# Shaping an antibody against a helix-turn-helix regulator

Consider a tyrosine on a surface loop, following an aspartate, a histidine and an arginine. It belongs to our target, a bacterial helix-turn-helix transcriptional regulator, and the starting antibody Fv rested against that loop.

The target: MKSFGQVLRDARKKAGLTQRELAARLKREDGRPVDPPYLNAVEHDHRYPPDDYLIEQMAKIVGISPDVLYFHANRQPPDVKTEANQERVEAAYRAFRSALGVKLTGKRK

The starting Fv: VH: QVQLVQSGAEVKKPGASVKVSCKASGYTLFFQIISWVRQAPGQGLEWMGWIAGLTGTTNYAQKLQGRVTMTTDTSTSTAYMELRSLRSDDTAVYYCARIMNNGSGAMILWGRGTLVTVSS VL: DIQMTQSPSSVSASVGDRVTITCRASQGIDDYLAWYQQKPGKAPKLLIYAASNLESGVPSRFSGSGSGTDFTLTISSLQPEDFATYYCQQPYITPSTFGGGTKVEIK

Structure prediction before any mutation:
Amino acid sequence: MKSFGQVLRDARKKAGLTQRELAARLKREDGRPVDPPYLNAVEHDHRYPPDDYLIEQMAKIVGISPDVLYFHANRQPPDVKTEANQERVEAAYRAFRSALGVKLTGKRK
Amino acid sequence: QVQLVQSGAEVKKPGASVKVSCKASGYTLFFQIISWVRQAPGQGLEWMGWIAGLTGTTNYAQKLQGRVTMTTDTSTSTAYMELRSLRSDDTAVYYCARIMNNGSGAMILWGRGTLVTVSS
Amino acid sequence: DIQMTQSPSSVSASVGDRVTITCRASQGIDDYLAWYQQKPGKAPKLLIYAASNLESGVPSRFSGSGSGTDFTLTISSLQPEDFATYYCQQPYITPSTFGGGTKVEIK
């Protein structure tokens, strides 16, 4: 399965952007710029996946669903609500595993 | 409440392998990146690598490349670290830790550690 | 690889003292710096992430500052439970690296 960095790099290339061009279109939440060495490190998995603020921008610029980037970052999208009902939570994880082809256990913690 | 429960202490001879387990309770590994860190007796902390819980993608410290394998079993919510060709200087406490979900890379939740002793 | 130089290696201090620990990176790491507390026989505990953000449940007497290469952890009024070893860590780029630690001891 591809890493976050591999998915981002492939999407960037399909969008016809260099690392410099993508970095130039990204801004950190505090307004500081993203530089090409940072982006290169992310794409080569030398850094952990970035924060949600950058993920949302990356997805928009390279033309993929942000859900794809969140999936590969091992992170729930920020609009996903935590369901308090135990039966719904268990059903959601069963459907999630089934959609991914992961072995179904029904295990609850 | 998420806890990381590690396997028990092990004693190994040089040349053997060890596989340490790290079970996540309370949440699935689907939403976790697990880092492994070791600490030799009386020494500081040494990062070994990380594994993405769902995709199984890894990044290993270059020093350990070729000797370490990190894996996950999402059906049991367990991460594993295997270190091969053990040497006496691999004697350490081995920790697993969960990486924060905010891009900072900080290790928010740690297992209690697994002592691995390598002696002739 | 980014080397993290932590100083001092030890501090002898009394309850109520202000303690400052420094950490220097061999190259710029922006604000990607974490601080951990470790007591004997225990796993490290996260105190500060992203140089200055206090982790939930950590007492407000702990604070962090810095960016780039120079970082500090400050304990404004040392308490008995604060006698421990403190580590900085850069999770900026692999391999992630730790400072050598600062042992805070009872004077």

Every structure and binding change here was computed, and none was measured. Numbering runs sequentially along each chain. Antibody residues are marked heavy or light, and the rest are the target's. Each design was made from the best so far, the template, and compared with it.

## The Asp45 to Tyr48 loop

We begin with light T94F. The threonine had touched only His46, hydrogen bonding through both side chain and backbone. The variant was a keeper, predicted to bind better, and became the template. Phenylalanine retained the backbone bond and lay against Asp45, His46, Arg47 and Tyr48, so broad coverage apparently outweighed one polar bond.

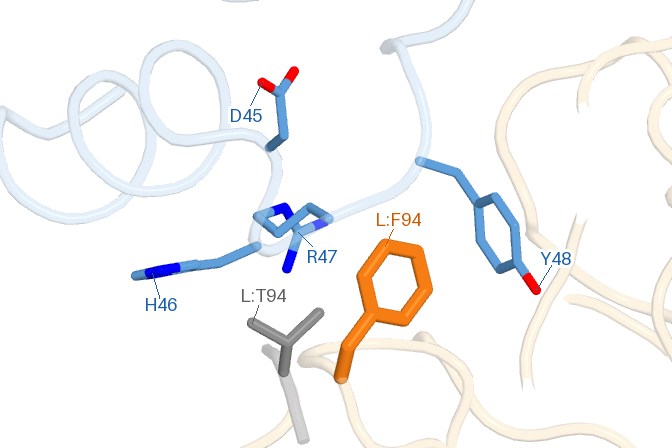
Light T94F beside Asp45 to Tyr48, with the old side chain gray, the new one orange and target residues blue. In every panel, a dashed line is a polar contact in that particular model; the text counts only contacts that most of the models share.

Light F94L put leucine in place of that loop-spanning ring. Against the template, it lost on predicted affinity. Leucine kept the backbone bond but missed Asp45, suggesting that greasiness could not replace a broad, flat face.

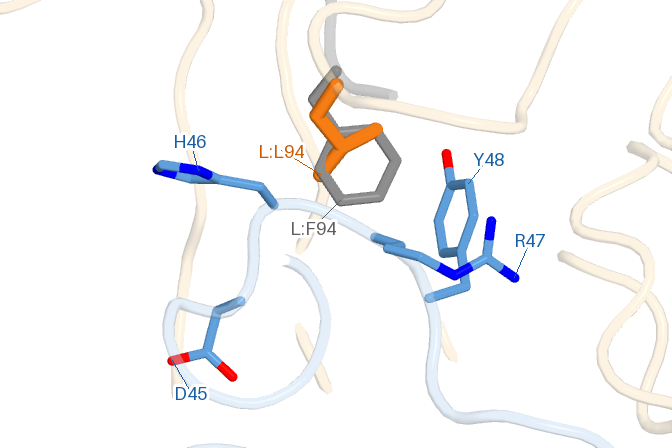
Light F94L beside Asp45, His46, Arg47 and Tyr48.

Light F94S changed the same ring, while heavy A52R replaced an alanine resting on Asn74. The modelled complex formed far less readily, with no reliable pose. Lost packing or a crowded arginine could have been responsible.

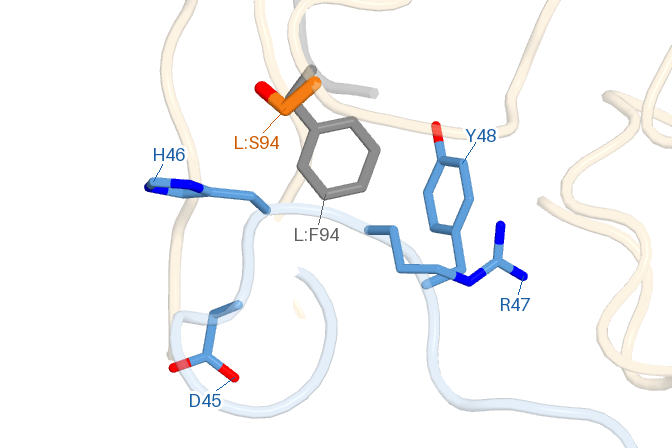
Light F94S with Asp45, His46, Arg47 and Tyr48.

## Around Asn74, and across to the light chain

Heavy F31Q replaced a ring lying against Arg75, Gln76 and Tyr93. The prediction was no gain, no loss, and the template stayed. Glutamine hydrogen bonded to Tyr93 and the Gln76 backbone, perhaps compensating for reduced packing.

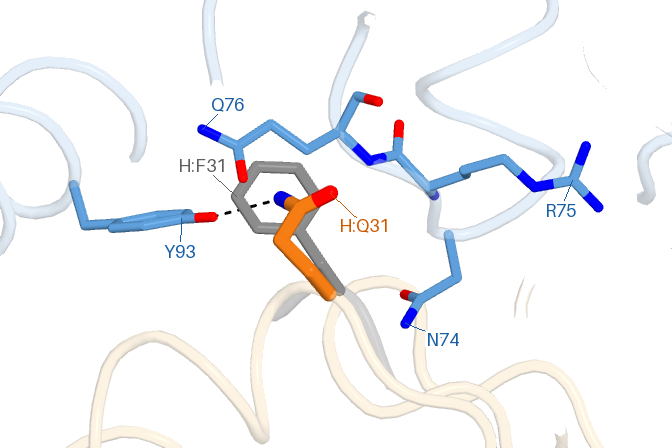
Heavy F31Q among Asn74, Arg75, Gln76 and Tyr93.

Heavy G53P changed a CDR-H2 glycine that only grazed Asn74. It won on predicted affinity and became the template. Proline touched no more than glycine had, but heavy Leu54 now packed against Asn74, heavy Ile33 met Pro49, and heavy Trp47 hydrogen bonded to Tyr48. Proline's restricted backbone may have steadied the loop in a useful shape.

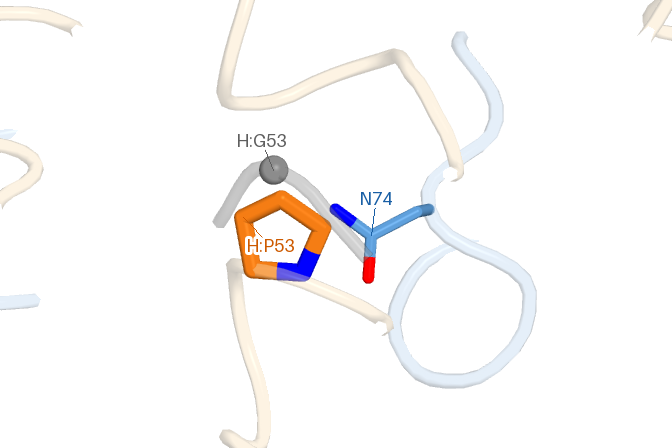
Heavy G53P near Asn74.

Light F94R returned to the ring covering Asp45 through Tyr48. Upon this edit, the complex was predicted to form less readily. Arginine hydrogen bonded to His46 but touched nothing else, much like the original threonine. Length alone seemed insufficient.

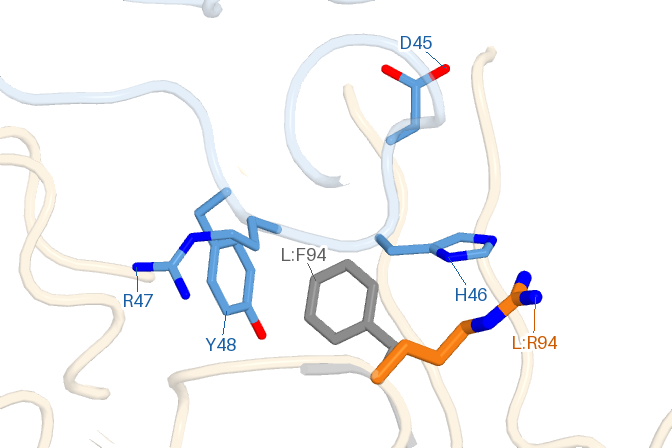
Light F94R beside Asp45, His46, Arg47 and Tyr48.

Next, light F94S was paired with light I93P, replacing both that ring and an isoleucine against Arg47. This was one to drop, with far worse predicted binding and no trustworthy pose. Both serine designs had now fared this way, although neither tested serine alone.

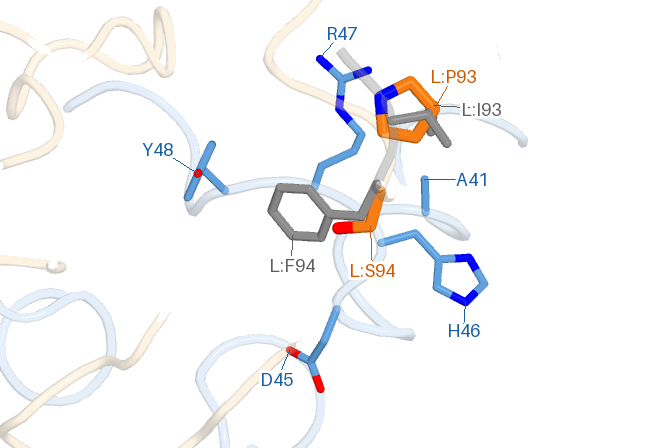
Light I93P and F94S, laid onto the earlier pose, near Ala41 and Asp45 to Tyr48.

One design combined heavy F31Y, L54R and T57N with light Y92L. Heavy Phe31 had touched Arg75, Gln76, Tyr93 and Phe96; heavy Leu54, Phe71, Asn74 and Phe96; heavy Thr57, Ser3; and light Tyr92, Arg47. It tied on predicted affinity and was not kept. The new tyrosine touched only Gln76, while arginine bonded to the Tyr70 and Phe71 backbones and leucine reached Tyr38. Gains and losses may have cancelled.

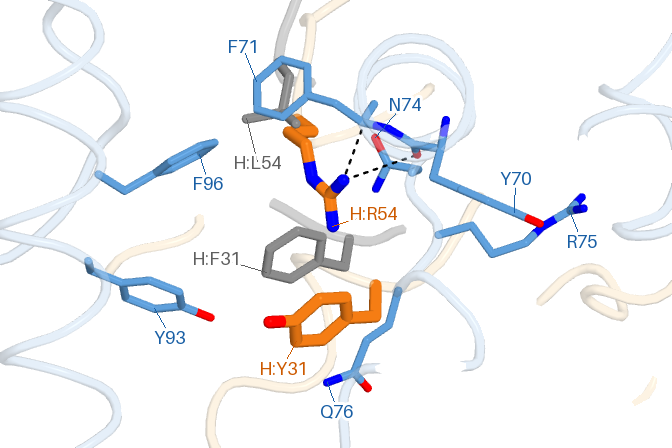
Heavy L54R and F31Y near Tyr70, Phe71, Asn74, Gln76 and Tyr93.

Then came heavy L54V and G105N with light Y32A and Y92H. Besides heavy Leu54 and light Tyr92, these changed a glycine skimming Tyr48 and a tyrosine hydrogen bonded to Arg28 and Arg47. The modelled complex formed far less readily. Asparagine packed on Tyr48 and histidine bonded to Arg47, but valine missed Phe96 and alanine held no lasting contact. Those shortened side chains were plausible, unproven causes.

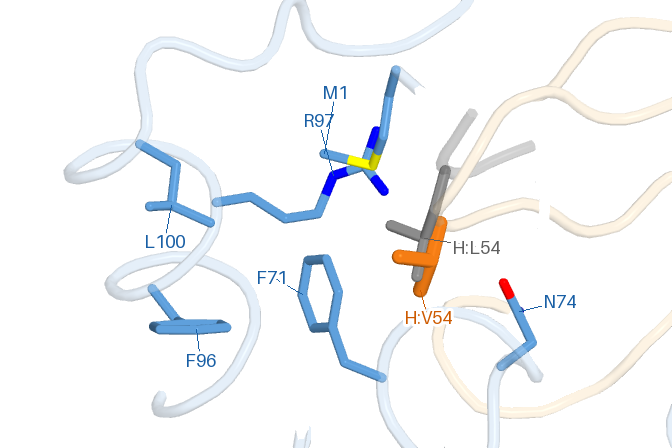
Heavy L54V near Phe71, Asn74 and Phe96.

## The Arg47 region and the heavy-chain loops

Heavy Y27W and G103R arrived with light Y32W and F94V. Heavy Tyr27 had rested on Tyr93, heavy Gly103 had brushed Pro49, Pro50, Asp51 and Arg75, and the light-chain rings had held the two arginines and the Tyr48 loop. Predicted binding was far worse, so the design was dropped. The pose shifted, valine kept only the His46 backbone bond, and the other replacements scarcely reached the target. No single edit could take the blame.

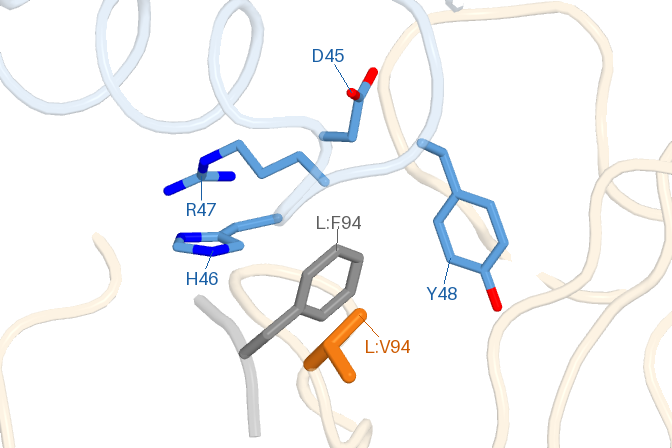
Light F94V beside Asp45, His46, Arg47 and Tyr48.

Heavy L29N changed a leucine in only glancing contact with Asn74. It lost on predicted affinity. Asparagine found no steady partner, heavy Phe30 lost its backbone bond to Asn74, and heavy Phe31 left Arg75. The leucine may have supported CDR-H1 from within.

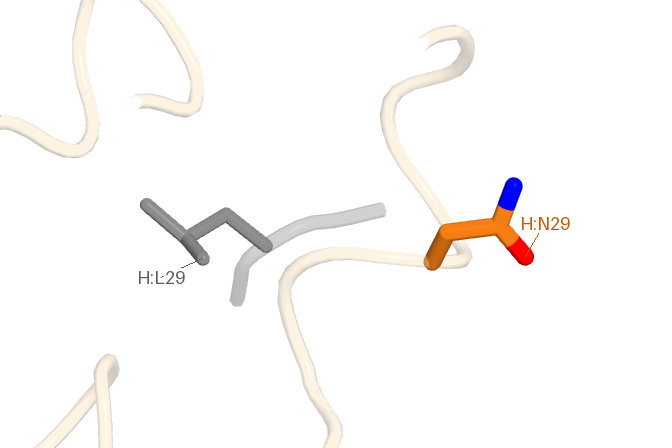
Heavy L29N, with the old binder laid onto the new pose and no target residue close enough to draw.

Heavy P53T and G103V replaced the proline near Asn74 and the glycine near Pro49, both marginal contacts. The complex was predicted to form far less readily. Threonine still grazed Asn74, while valine made no steady contact. Direct contacts explained little, so altered loop shapes were a reasonable suspicion.

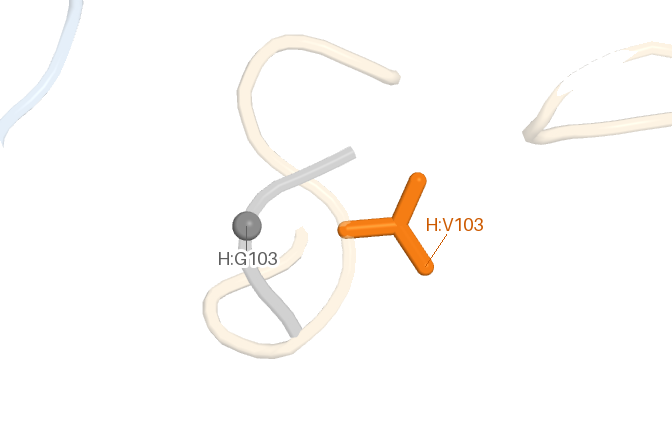
Heavy G103V, with the old binder laid onto the new pose and no target residue within drawing range.

Heavy P53S and G103F revisited those positions, joined by heavy T55I and light Y32W. The threonine had touched Met1, Phe71 and His72, and the tyrosine had bonded to Arg28 and Arg47. This was another to drop, predicted to bind worse. In a shifted pose, isoleucine added Asn74 contacts, tryptophan packed without hydrogen bonding, and phenylalanine found no partner. Their separate effects remained unknown.

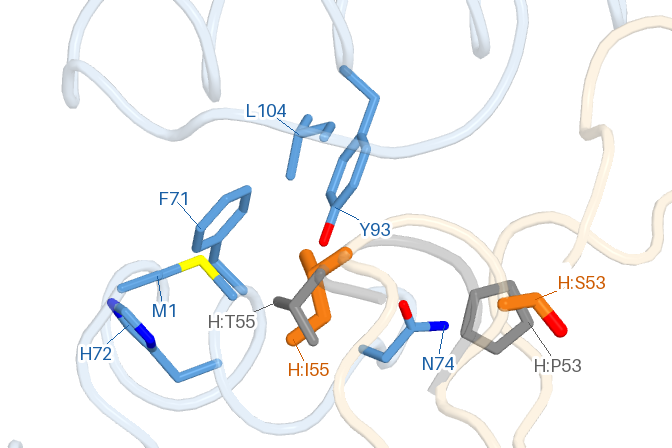
Heavy T55I and P53S, with the old binder laid onto the new pose, near Met1, Phe71, His72 and Asn74.

Heavy F31Y, P53K and L54Y changed residues facing the Phe71 to Gln76 stretch and Phe96, while light Y32F altered the tyrosine bonded to both arginines. The design lost on predicted affinity. Heavy Tyr54 bonded to Tyr93 but left Phe71, and light Phe32, lacking a hydroxyl, only packed on Tyr38 and Arg47. Either change, or removing the proline, might have mattered.

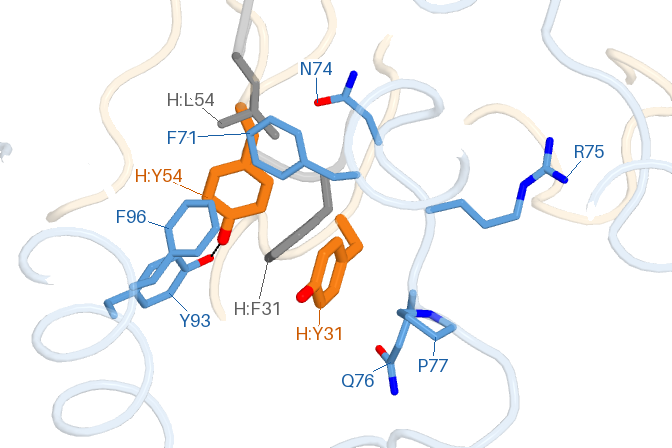
Heavy F31Y and L54Y near Phe71, Asn74, Arg75, Gln76 and Tyr93.

## The Phe71 patch and the charged edges

Heavy T55I, at the threonine against Met1, Phe71 and His72, was now paired with light D30I, at an aspartate salt bridged to Arg32. The modelled complex formed more readily, giving a new template. Heavy Ile55 packed on Phe71 and His72 and made a backbone bond to Asn74, while light Ile30 hardly touched anything. A greasier side chain plausibly suited those rings, though the two edits shared the credit. Elsewhere, heavy Gly103 gained a backbone bond to Arg47.

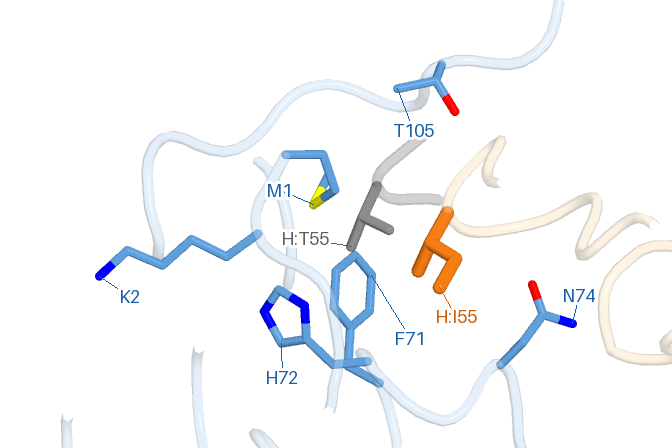
Heavy T55I near Met1, Phe71, His72 and Asn74.

Light Y32R replaced the tyrosine, by now bonded to Arg28 and packed against Tyr38 and Arg47. It was dropped, with far worse predicted binding. Arginine made no stable contact, and light Asp31 lost its salt bridge to Arg32. Probably the ring was missed, and the nearby arginines repelled the added charge.

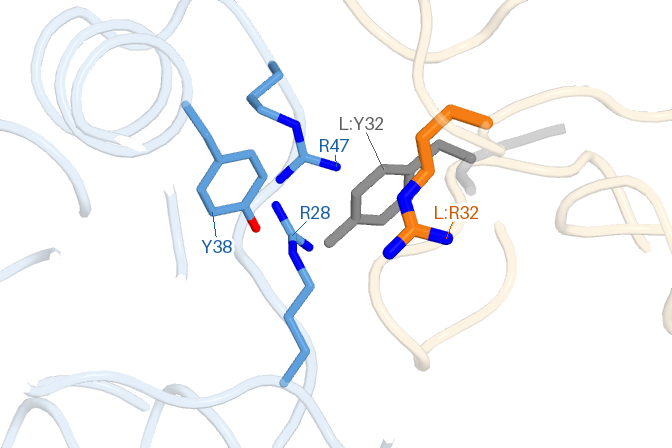
Light Y32R facing Arg28, Tyr38 and Arg47.

Heavy G103Q changed the glycine whose backbone held Arg47. Against the template, it lost on predicted affinity. That bond vanished and glutamine gained nothing in return, suggesting that this part of CDR-H3 needed glycine's small size or flexibility.

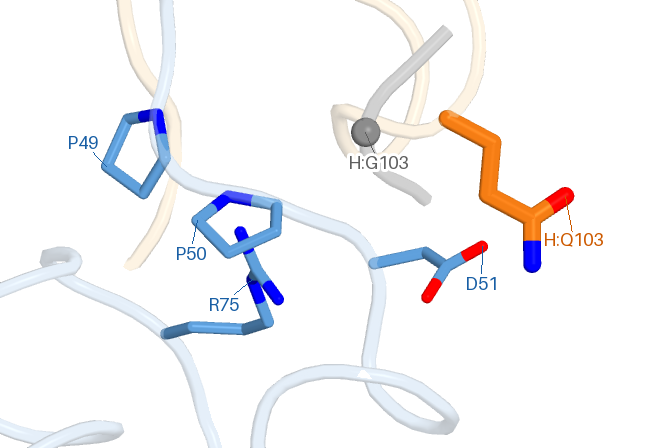
Heavy G103Q near Pro49, Pro50, Asp51 and Arg75.

Heavy F30L, N101D and S104T came with light D31Q. Heavy Phe30 had touched Asn74, Glu90 and Tyr93, heavy Asn101 had held Arg75, and heavy Ser104 had no regular partner. Light Asp31 had paired with Arg32 but sat near the target's Asp30. The complex was predicted to form more readily, and all four edits were kept. Heavy Asp101 added a salt bridge to Lys81, while leucine gave up Tyr93 and threonine stayed clear. Glutamine shed both the salt bridge and the like-charge contact. Better charge matching was a plausible explanation, though no edit was isolated.

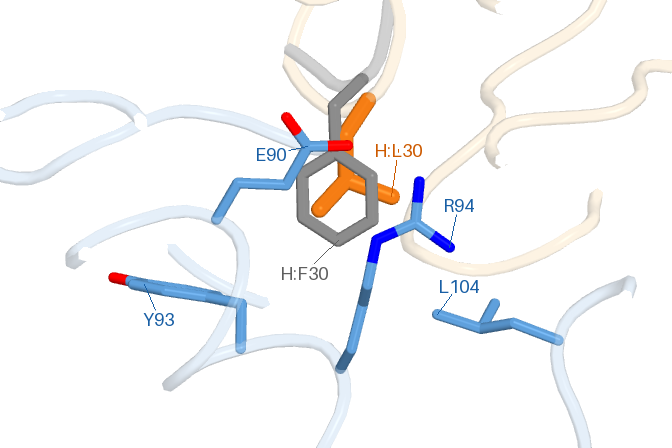
Heavy F30L near Glu90, Tyr93 and Arg94.

## What this target wants

That last design was the best overall, predicted to bind far better than the start, with a confidently modelled interface. It carried heavy F30L, G53P, T55I, N101D and S104T, and light D30I, D31Q and T94F.

Its sequence: VH: QVQLVQSGAEVKKPGASVKVSCKASGYTLLFQIISWVRQAPGQGLEWMGWIAPLIGTTNYAQKLQGRVTMTTDTSTSTAYMELRSLRSDDTAVYYCARIMDNGTGAMILWGRGTLVTVSS VL: DIQMTQSPSSVSASVGDRVTITCRASQGIIQYLAWYQQKPGKAPKLLIYAASNLESGVPSRFSGSGSGTDFTLTISSLQPEDFATYYCQQPYIFPSTFGGGTKVEIK

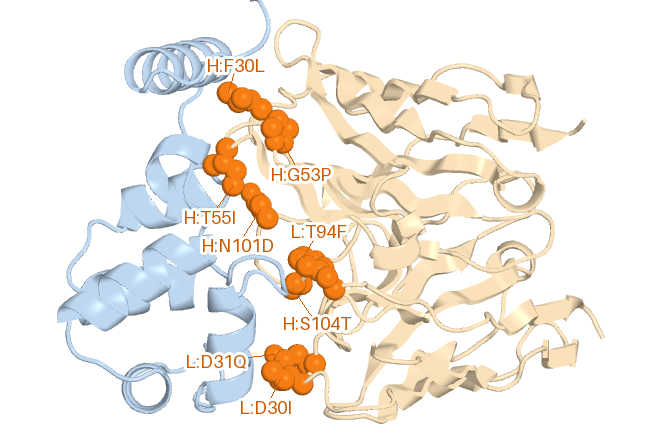
The final complex, with the target pale blue, the binder pale orange and side chains that differ from the start as orange spheres.

The predictions favored two light-chain rings: phenylalanine at 94, spanning Asp45 to Tyr48, and tyrosine at 32, bonding to Arg28 while packing against Tyr38 and Arg47. Heavy Ile33, Trp50 and Ile99 also gathered around Tyr48.

In the heavy chain, they favored proline at 53, leucine at 29 and glycine at 103, probably for loop shape. Aliphatic side chains at heavy 54 and 55 against Phe71 and Asn74, and an acid at heavy 101 near Lys81, had support only in combinations. Heavy 31 tolerated glutamine.

The predictions argued against smaller or charged side chains at light 94, positive charge at light 32, a polar replacement at heavy 29 and bulk at heavy 103.